User: How can a small helical binder suit a site made largely of loops, where aromatic and greasy side chains sit among charges and exposed backbone? The target is a DUF4241 domain-containing protein.

Target: MTGESWVGWYRDRAGTEALTLSTDGRRLHVRIRGHELTGETFTGLFPDPEVPPDDGTFTLTPAGALCGCVLEWDIPMPVYDDGTVHRAALRCLLSLGRPAPGAPDGDPERLHLGLALHFDGALFTSGHAENDFAGALAEIQRQLPEGSYLKSCLSCAFSDYYPAGSGALFGGLACFRDAKDAYREAGDTDAVLAVWDRNSGSVQETHRCPDFERRPAEGPGTGHRGPFPPPRVELLPVQGDFKPPQASTA

Starting binder: PSLEAIEELILKTIEYVKTRDEKVAQEIKDIVKENGMTPREIYRGFLKLEHKYEGQVKDLLIQVYKLMR

Co-folded model of the target and the binder:
Amino acid sequence: MTGESWVGWYRDRAGTEALTLSTDGRRLHVRIRGHELTGETFTGLFPDPEVPPDDGTFTLTPAGALCGCVLEWDIPMPVYDDGTVHRAALRCLLSLGRPAPGAPDGDPERLHLGLALHFDGALFTSGHAENDFAGALAEIQRQLPEGSYLKSCLSCAFSDYYPAGSGALFGGLACFRDAKDAYREAGDTDAVLAVWDRNSGSVQETHRCPDFERRPAEGPGTGHRGPFPPPRVELLPVQGDFKPPQASTA
Amino acid sequence: PSLEAIEELILKTIEYVKTRDEKVAQEIKDIVKENGMTPREIYRGFLKLEHKYEGQVKDLLIQVYKLMR
Repeated sequence: MTGESWVGWYRDRAGTEALTLSTDGRRLHVRIRGHELTGETFTGLFPDPEVPPDDGTFTLTPAGALCGCVLEWDIPMPVYDDGTVHRAALRCLLSLGRPAPGAPDGDPERLHLGLALHFDGALFTSGHAENDFAGALAEIQRQLPEGSYLKSCLSCAFSDYYPAGSGALFGGLACFRDAKDAYREAGDTDAVLAVWDRNSGSVQETHRCPDFERRPAEGPGTGHRGPFPPPRVELLPVQGDFKPPQASTA
Repeated sequence: PSLEAIEELILKTIEYVKTRDEKVAQEIKDIVKENGMTPREIYRGFLKLEHKYEGQVKDLLIQVYKLMR
């Protein structure tokens, strides 16, 4: 497998367990309590239907996705700074709340995401108003020195969001690495949609590949290509039952 | 929109990709309109059912978006 593995902790009402995640940049495989759960985003992790868990092993949504828990893990995050790529670590803390009883649309109102980047002996944290990786990473990116950037698919010139995908928690990008010239020349939504089926697949915001090129700050077609620069938000009070990421020296 | 309406949309979009039949394209538009679906609701709804369709739902979502724009 040409992907990566992440380790961490899973907690629910039944207790705390070791968490192992693996991914190829698109699909997540999460192993908890001897069961594999899979999906393309953390709010869509489903147990293997061939090996269903016993009742009470997990809290599941009506659609069958994992909820009612807290996930904590690290993702390696390369940071470009002054001509050098530094290996940093992104601490992820995700609370997946249970759906409200009787909620008609299954709104993710009980979702809380916190990200903290350990870089150059400092800790850069996301605000609590952003509950998706795009927004949380954008908040961290804004705190980095000018000219430094997170070297992952979120900041790549050849990634773009599926419609409404930037508001999804994780994994809403399409990659155009095999159609770079056509994608670069697309100057509006109709032009991008005309080349969309030449994308090389969806990728996670945190994915890294050797074909990366930094998204330009300005230029033709940049206004519809995804969220860099990130939205500006004021920090909101923490809601939920998980701890914010803590400051530390790497 | 209900998960049943979202799944109906997925199935019709699969049929459209296979046939490119304009009558099926119109049925897709009618499902979206009659259920008042927004792009965000379609995206999230498709992802709730992705496990049944082996991760192809994002390719299907873009087809719906193209038809509705």

Model: It has to cover the nonpolar patches while giving partners to the polar groups it takes out of water. Every structure and outcome here is computed, and none comes from a binding measurement.

User: Binder R40 grazes target A164 and G167, K48 hydrogen-bonds to the backbone of target D105, and D59 grazes target Y162. Would a candidate with R40->M, K48->M and D59->L be predicted to bind better or worse?

Model: Worse, so the start remains the parent, the design each new swap is made on. M40 rests against target A164 and G167, M48 meets target F46, and L59 has no lasting partner. The binder shifts, and its Y43 leaves target A164. The lost hydrogen bond may outweigh the added packing, but no swap is isolated.

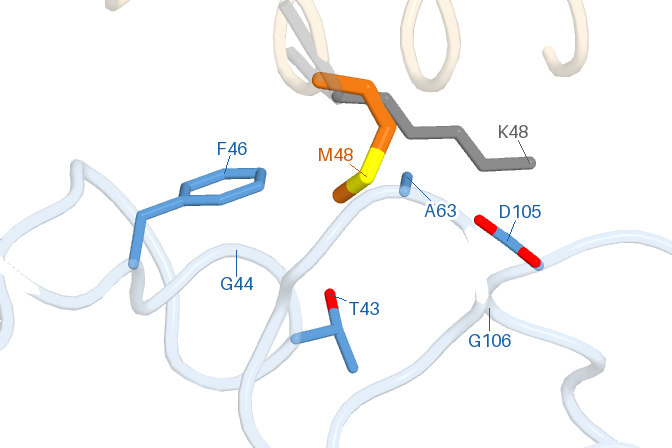
K48->M near target F46, A63 and D105, with the old side chain gray, the new one orange and target residues blue. Here and below, any dashes link polar atoms that lie close in one sampled model; the discussion ignores those that don't recur across predictions.

User: Does D59->N alone, at that glancing contact with target Y162, improve predicted recognition?

Model: No, it is about the same. N59 also just brushes Y162, suggesting that the charge matters little here.

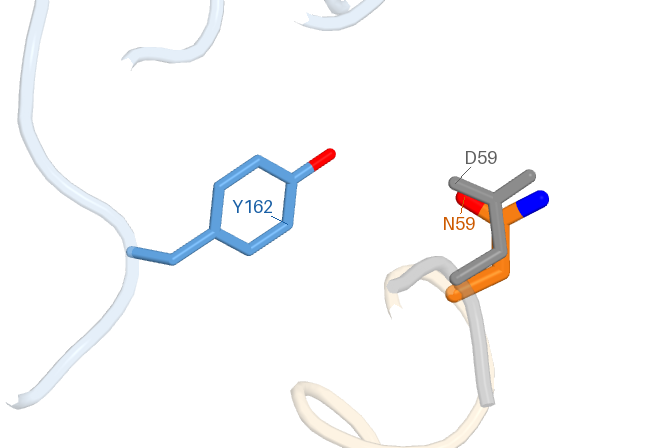
D59->N beside target Y162.

User: Binder Y65, in helix 4, lies against target P163 and L193. Tag the prediction for Y65->A: better, worse or tie.

Model: Better, and this becomes the parent. A65 contacts target L236, binder P39 gains target L236 and V238, and binder V32 also reaches V238. Removing the ring may let this nonpolar stretch of the target settle closer.

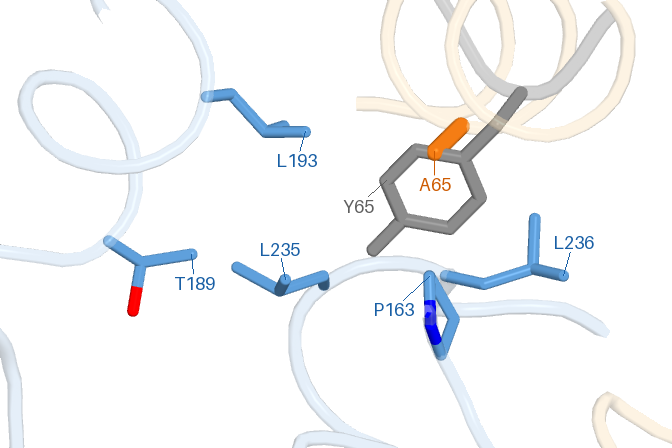
Y65->A with target P163, L193 and L236.

User: Binder L61, a turn earlier, touches target P163. Does L61->Y weaken the modelled interaction?

Model: Yes, it does. Y61 contacts target Y162 and P163 and hydrogen-bonds to the P163 backbone, but binder V32 and P39 lose target V238, and A65 loses target L236. In this parent, the local gain apparently costs too much packing elsewhere.

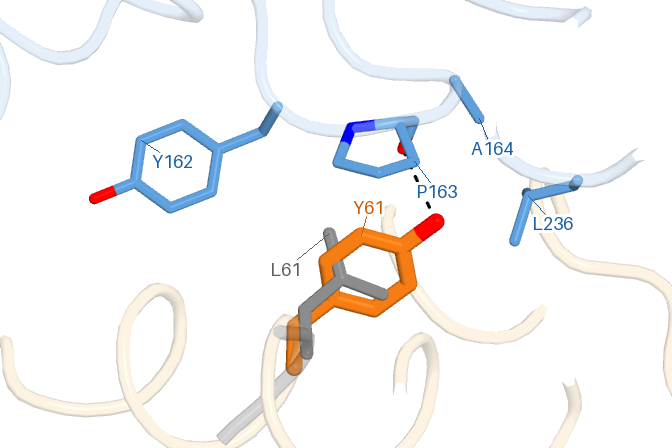
L61->Y with target Y162, P163 and L236.

User: Binder P39, in helix 3, sits against target L236 and V238. Is predicted binding weaker or stronger with P39->A?

Model: Weaker. A39 only skims target A164, V238 and F242. The binder moves, its K48 gaining a salt bridge to target D107 while its V32, I42 and Y43 lose packing. The proline ring probably supports this parent's nonpolar fit.

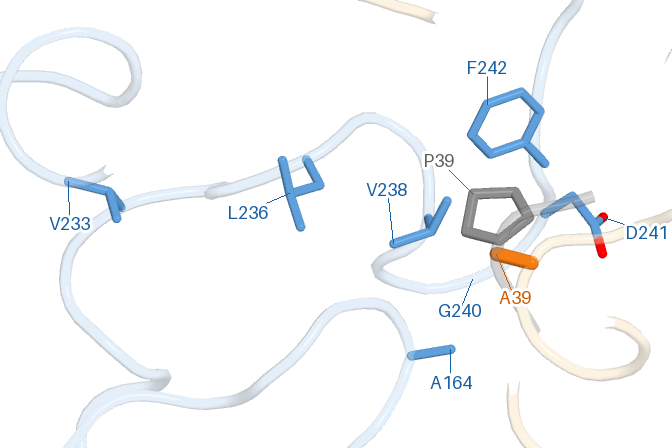
P39->A with target A164, L236, V238 and F242.

User: Besides that proline contact, binder R40 grazes target A164 and V64 grazes target L236. What is the computed verdict on P39->F, R40->S and V64->Y: tighter, looser or the same?

Model: Far looser. The binder cannot be placed reliably, so there are no new contacts to read. The added rings may crowd the interface, but that is a guess.

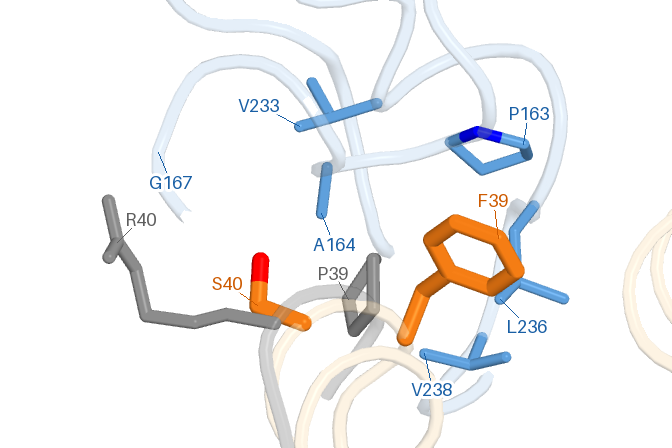
P39->F and R40->S laid onto the parent's pose, near target A164, L236 and V238.

User: Binder Y43 covers target Y162, A164, G165 and A168. E50 forms a salt bridge with target R27, and R69 forms one with target D190 while lying along T189, L193 and P237. Would Y43->R, E50->D and R69->M be expected to bind better or worse?

Model: Far worse, again with no trustworthy placement. The swaps remove an aromatic face, shorten an acid and erase a positive charge, and any of these could be responsible.

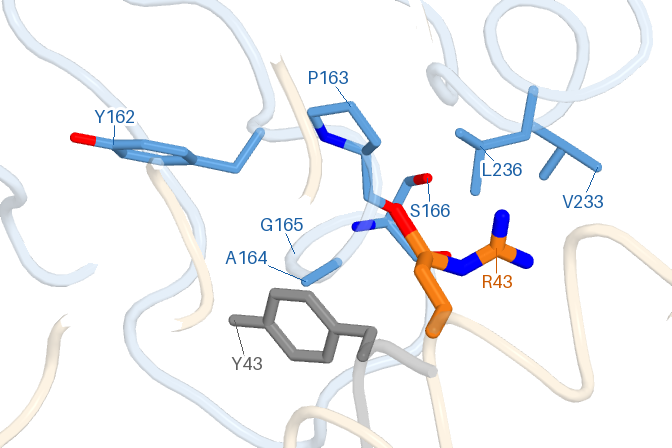
Y43->R with target Y162, A164 and G165.

User: Binder H51 rests on target F46, while R40 and V64 skim target A164 and L236, respectively. Do R40->V, H51->R and V64->L improve predicted recognition?

Model: No, it worsens. V40 meets target G167 and L64 meets target L235, but R51 only brushes target F46, P47 and P49. The binder shifts, giving up packing on target V238 and between its Y43 and target Y162. The new contacts seem a poor trade for the old.

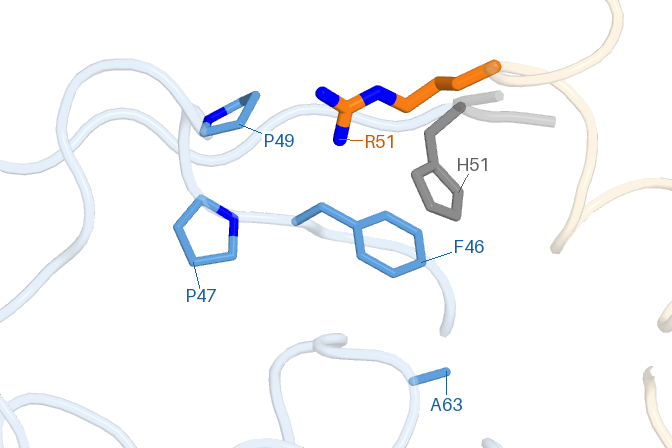
H51->R with target F46, P47 and P49.

User: Binder P39 touches target L236 and V238, L61 touches target P163, and A65 touches target L236. Do P39->A, L61->Y and A65->Y together weaken the modelled interaction?

Model: No, it tightens, and this candidate becomes the parent. Y61 lies against target Y162 and P163 and bonds to the P163 backbone, while the restored Y65 covers target P163, L193 and F242. A39 makes only light contact, but binder V32 and I42 gain target F242, and T38 gains target K243.

Both P39->A and L61->Y hurt separately when position 65 is alanine, so context matters. Together with Y65, they seem to favor a different arrangement, built around target F242 in place of L236 and V238.

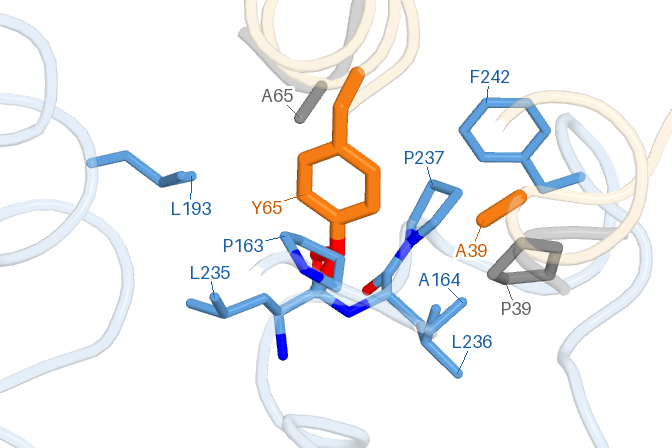
A65->Y and P39->A with target P163, L193, L236 and F242.

User: Binder E41, in helix 3, has no stable target contact. Is E41->Q predicted to be weaker or stronger?

Model: Neither. Q41 also lacks a partner, which probably explains the tie. Binder T38 loses target K243 at no evident cost.

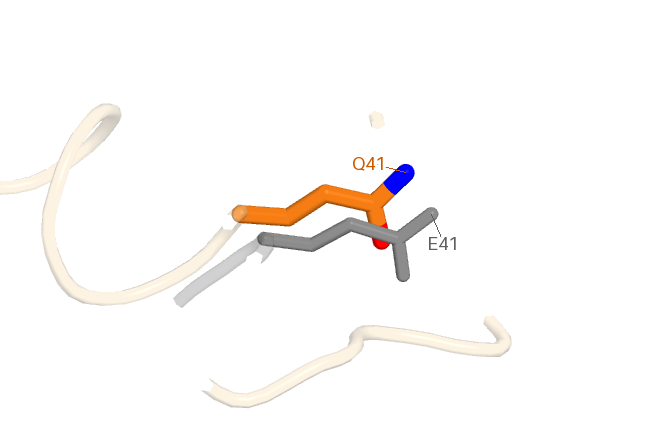
E41->Q, with no target residue close enough to draw.

User: Binder D59 skims target Y162. K66 touches target L193, bonds to its backbone and pairs with target D197, while R69 lies on target T189 and L193 and pairs with D190. What is the computed verdict on D59->Y, K66->H and R69->F?

Model: Looser. H66 keeps the L193 contacts, but Y59 merely grazes target D197 and F69 target L236. Losing the salt bridges to this acidic helix is the likely cost, though it cannot be divided among the swaps.

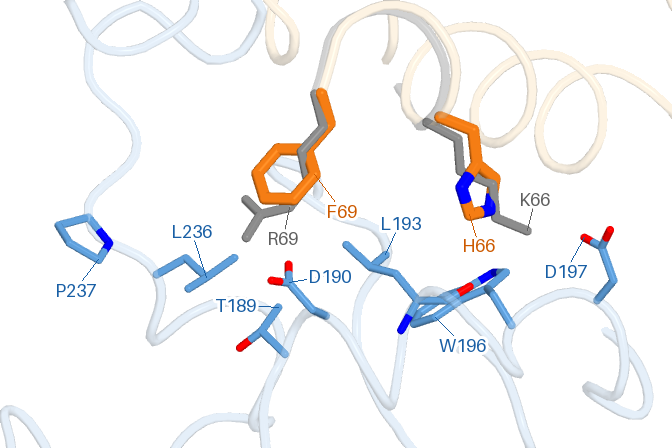
R69->F and K66->H with target D190, L193 and D197.

User: Binder E50 pairs with target R27 and bonds to the backbone of target E40, while pressed close to that residue's like charge. Would E50->R be predicted to bind better or worse?

Model: Far worse. R50 hardly reaches target G39 and E40, and binder G55 loses its backbone hydrogen bond to target R26. Arginine might seem a match for E40, but it forms no salt bridge and is probably repelled by R27.

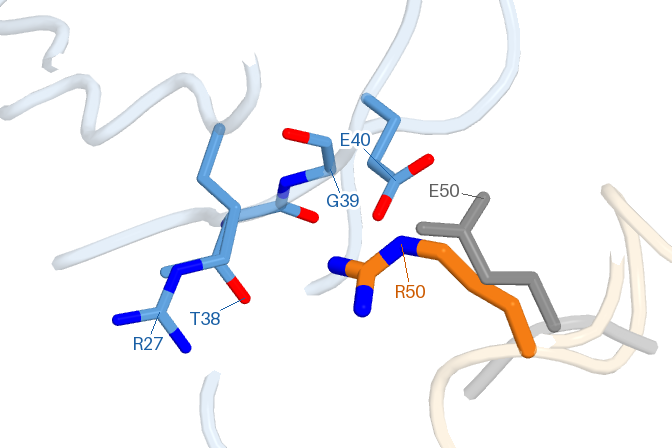
E50->R with target R27, G39 and E40.

User: Binder E54, in the loop before helix 4, makes no lasting target contact. Does E54->P improve predicted recognition?

Model: Yes, and it is carried into the new parent. P54 has no steady partner either, so contacts do not explain the gain. Proline restricts the backbone and may steady the loop.

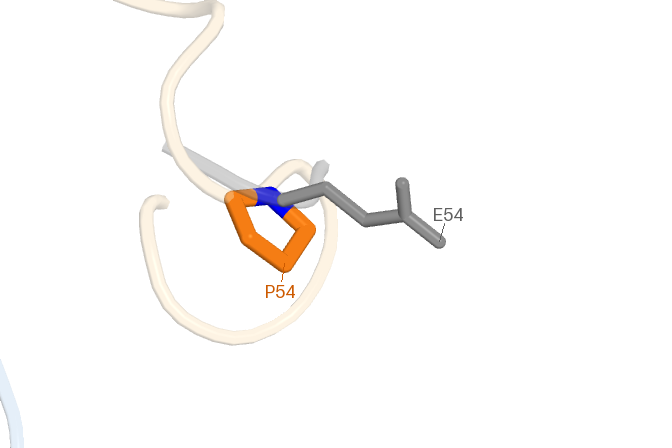
E54->P, with no target residue near enough to show.

User: Binder P1, at the chain's tip, has no regular target partner. Tag the prediction for P1->M: better, worse or tie.

Model: Tie. M1 likewise stays out of the interface.

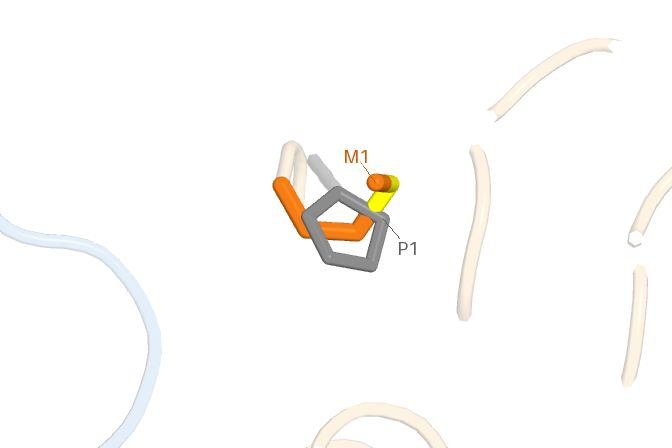
P1->M, with no target residue within drawing range.

User: Binder Q63, in helix 4, hydrogen-bonds to target D197. Does Q63->K weaken the modelled interaction?

Model: No, it is essentially unaffected. K63 forms a salt bridge with D197, and binder T38 loses target K243. Trading one polar link for another may yield little, since charged groups pay more to shed water.

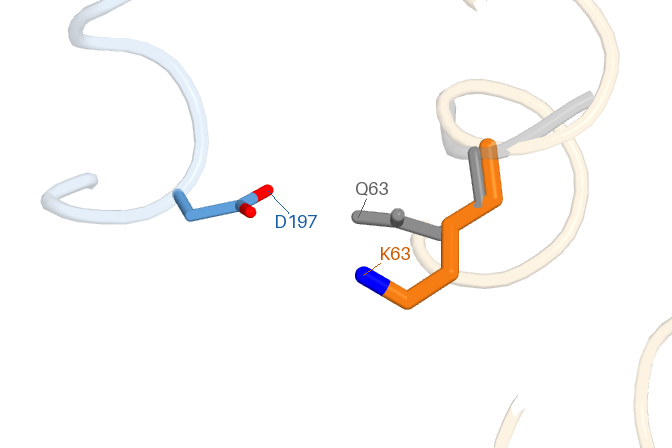
Q63->K beside target D197.

User: Binder H51, in helix 3, leans on target F46. Is expected binding weaker or stronger with H51->M?

Model: Neither. M51 leans on the same ring. Covering F46 seems possible with either side chain, whereas arginine scarcely reaches it in the earlier combined candidate.

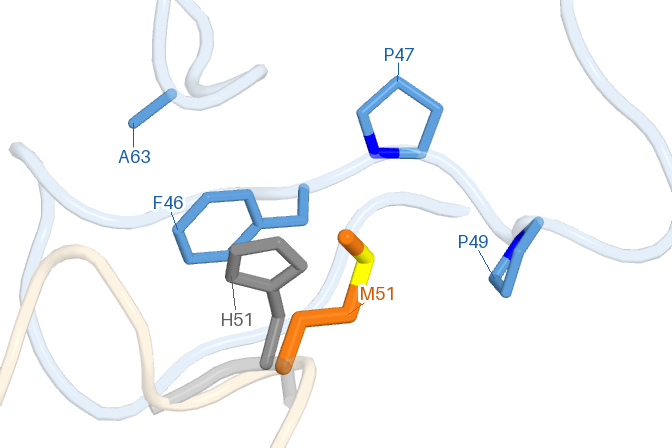
H51->M with target F46, P47 and P49.

User: Binder K58 pairs with target E40, hydrogen-bonds to target S202 and the G171 backbone, and lies against target Y162 and S202, near the positive R26. What is the computed verdict on K58->L: tighter, looser or the same?

Model: The same. L58 keeps only the Y162 packing, and binder Y43 loses target A168. Lysine's polar bonds may be offset by the cost of burying its charge near R26.

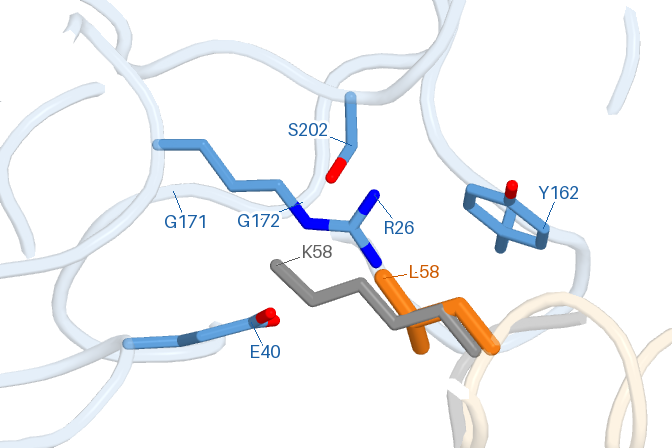
K58->L with target R26, E40, Y162 and S202.

User: Binder Y43 covers target Y162, G165 and A168, K48 bonds to the target D105 backbone, and M68 touches target F242. Would Y43->K, K48->R and M68->K be predicted to bind better or worse?

Model: Far worse. K43 bonds to the backbone of target Y162 and G165 and touches Y162 and G167, but R48 only skims target P104 and D105, and K68 has no stable partner. Binder A39 also loses target F242, and R44 its bond to target G167. Putting charges where nonpolar side chains fit is a plausible cause, though no swap is tested alone.

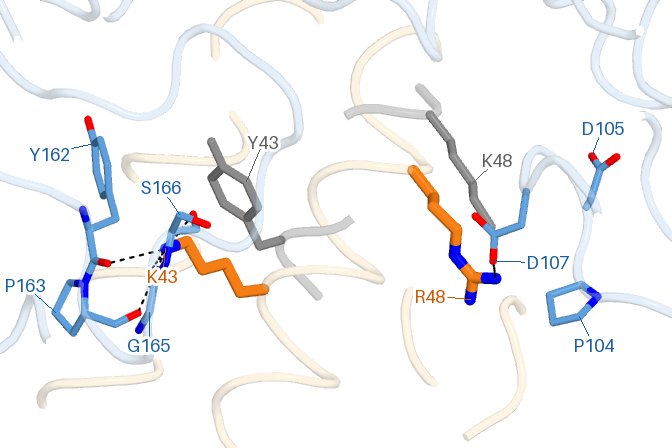
Y43->K and K48->R with target D105, Y162 and G165.

User: Which candidate comes out best overall?

Model: The parent that gains E54->P, which is predicted to bind far better than the start, with a confidently modelled interface. It carries P39->A, E54->P and L61->Y, with position 65 back at tyrosine.

Its sequence: PSLEAIEELILKTIEYVKTRDEKVAQEIKDIVKENGMTAREIYRGFLKLEHKYPGQVKDLYIQVYKLMR

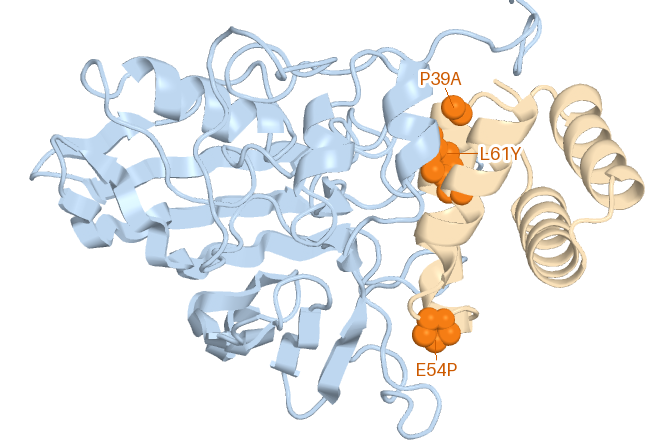
The whole final complex, with the target pale blue, the binder pale orange and side chains that differ from the start as orange spheres.

User: What does this target want from a binder?

Model: The predictions favor a nonpolar center flanked by matched charges. Binder tyrosines at 43, 61 and 65 cover the target loop around Y162 and P163 and reach L193, while binder I62 meets target W196. Binder V32, A39 and M68 gather around target F242. A39 and Y61 are favored together alongside Y65, although each loses alone alongside A65.

At the edges, the clearest preference is for glutamate at binder 50, facing target R27. Combined swaps also suggest keeping positive side chains at binder 66 and 69 for target D197 and D190. Proline is favored at binder 54, while 51 accepts histidine or methionine, 58 lysine or leucine, and 63 glutamine or lysine.

The predictions argue against arginine at binder 50 and, less certainly because those swaps come in groups, against positive charges at 43 and 68 or bulky rings at 39 and 64.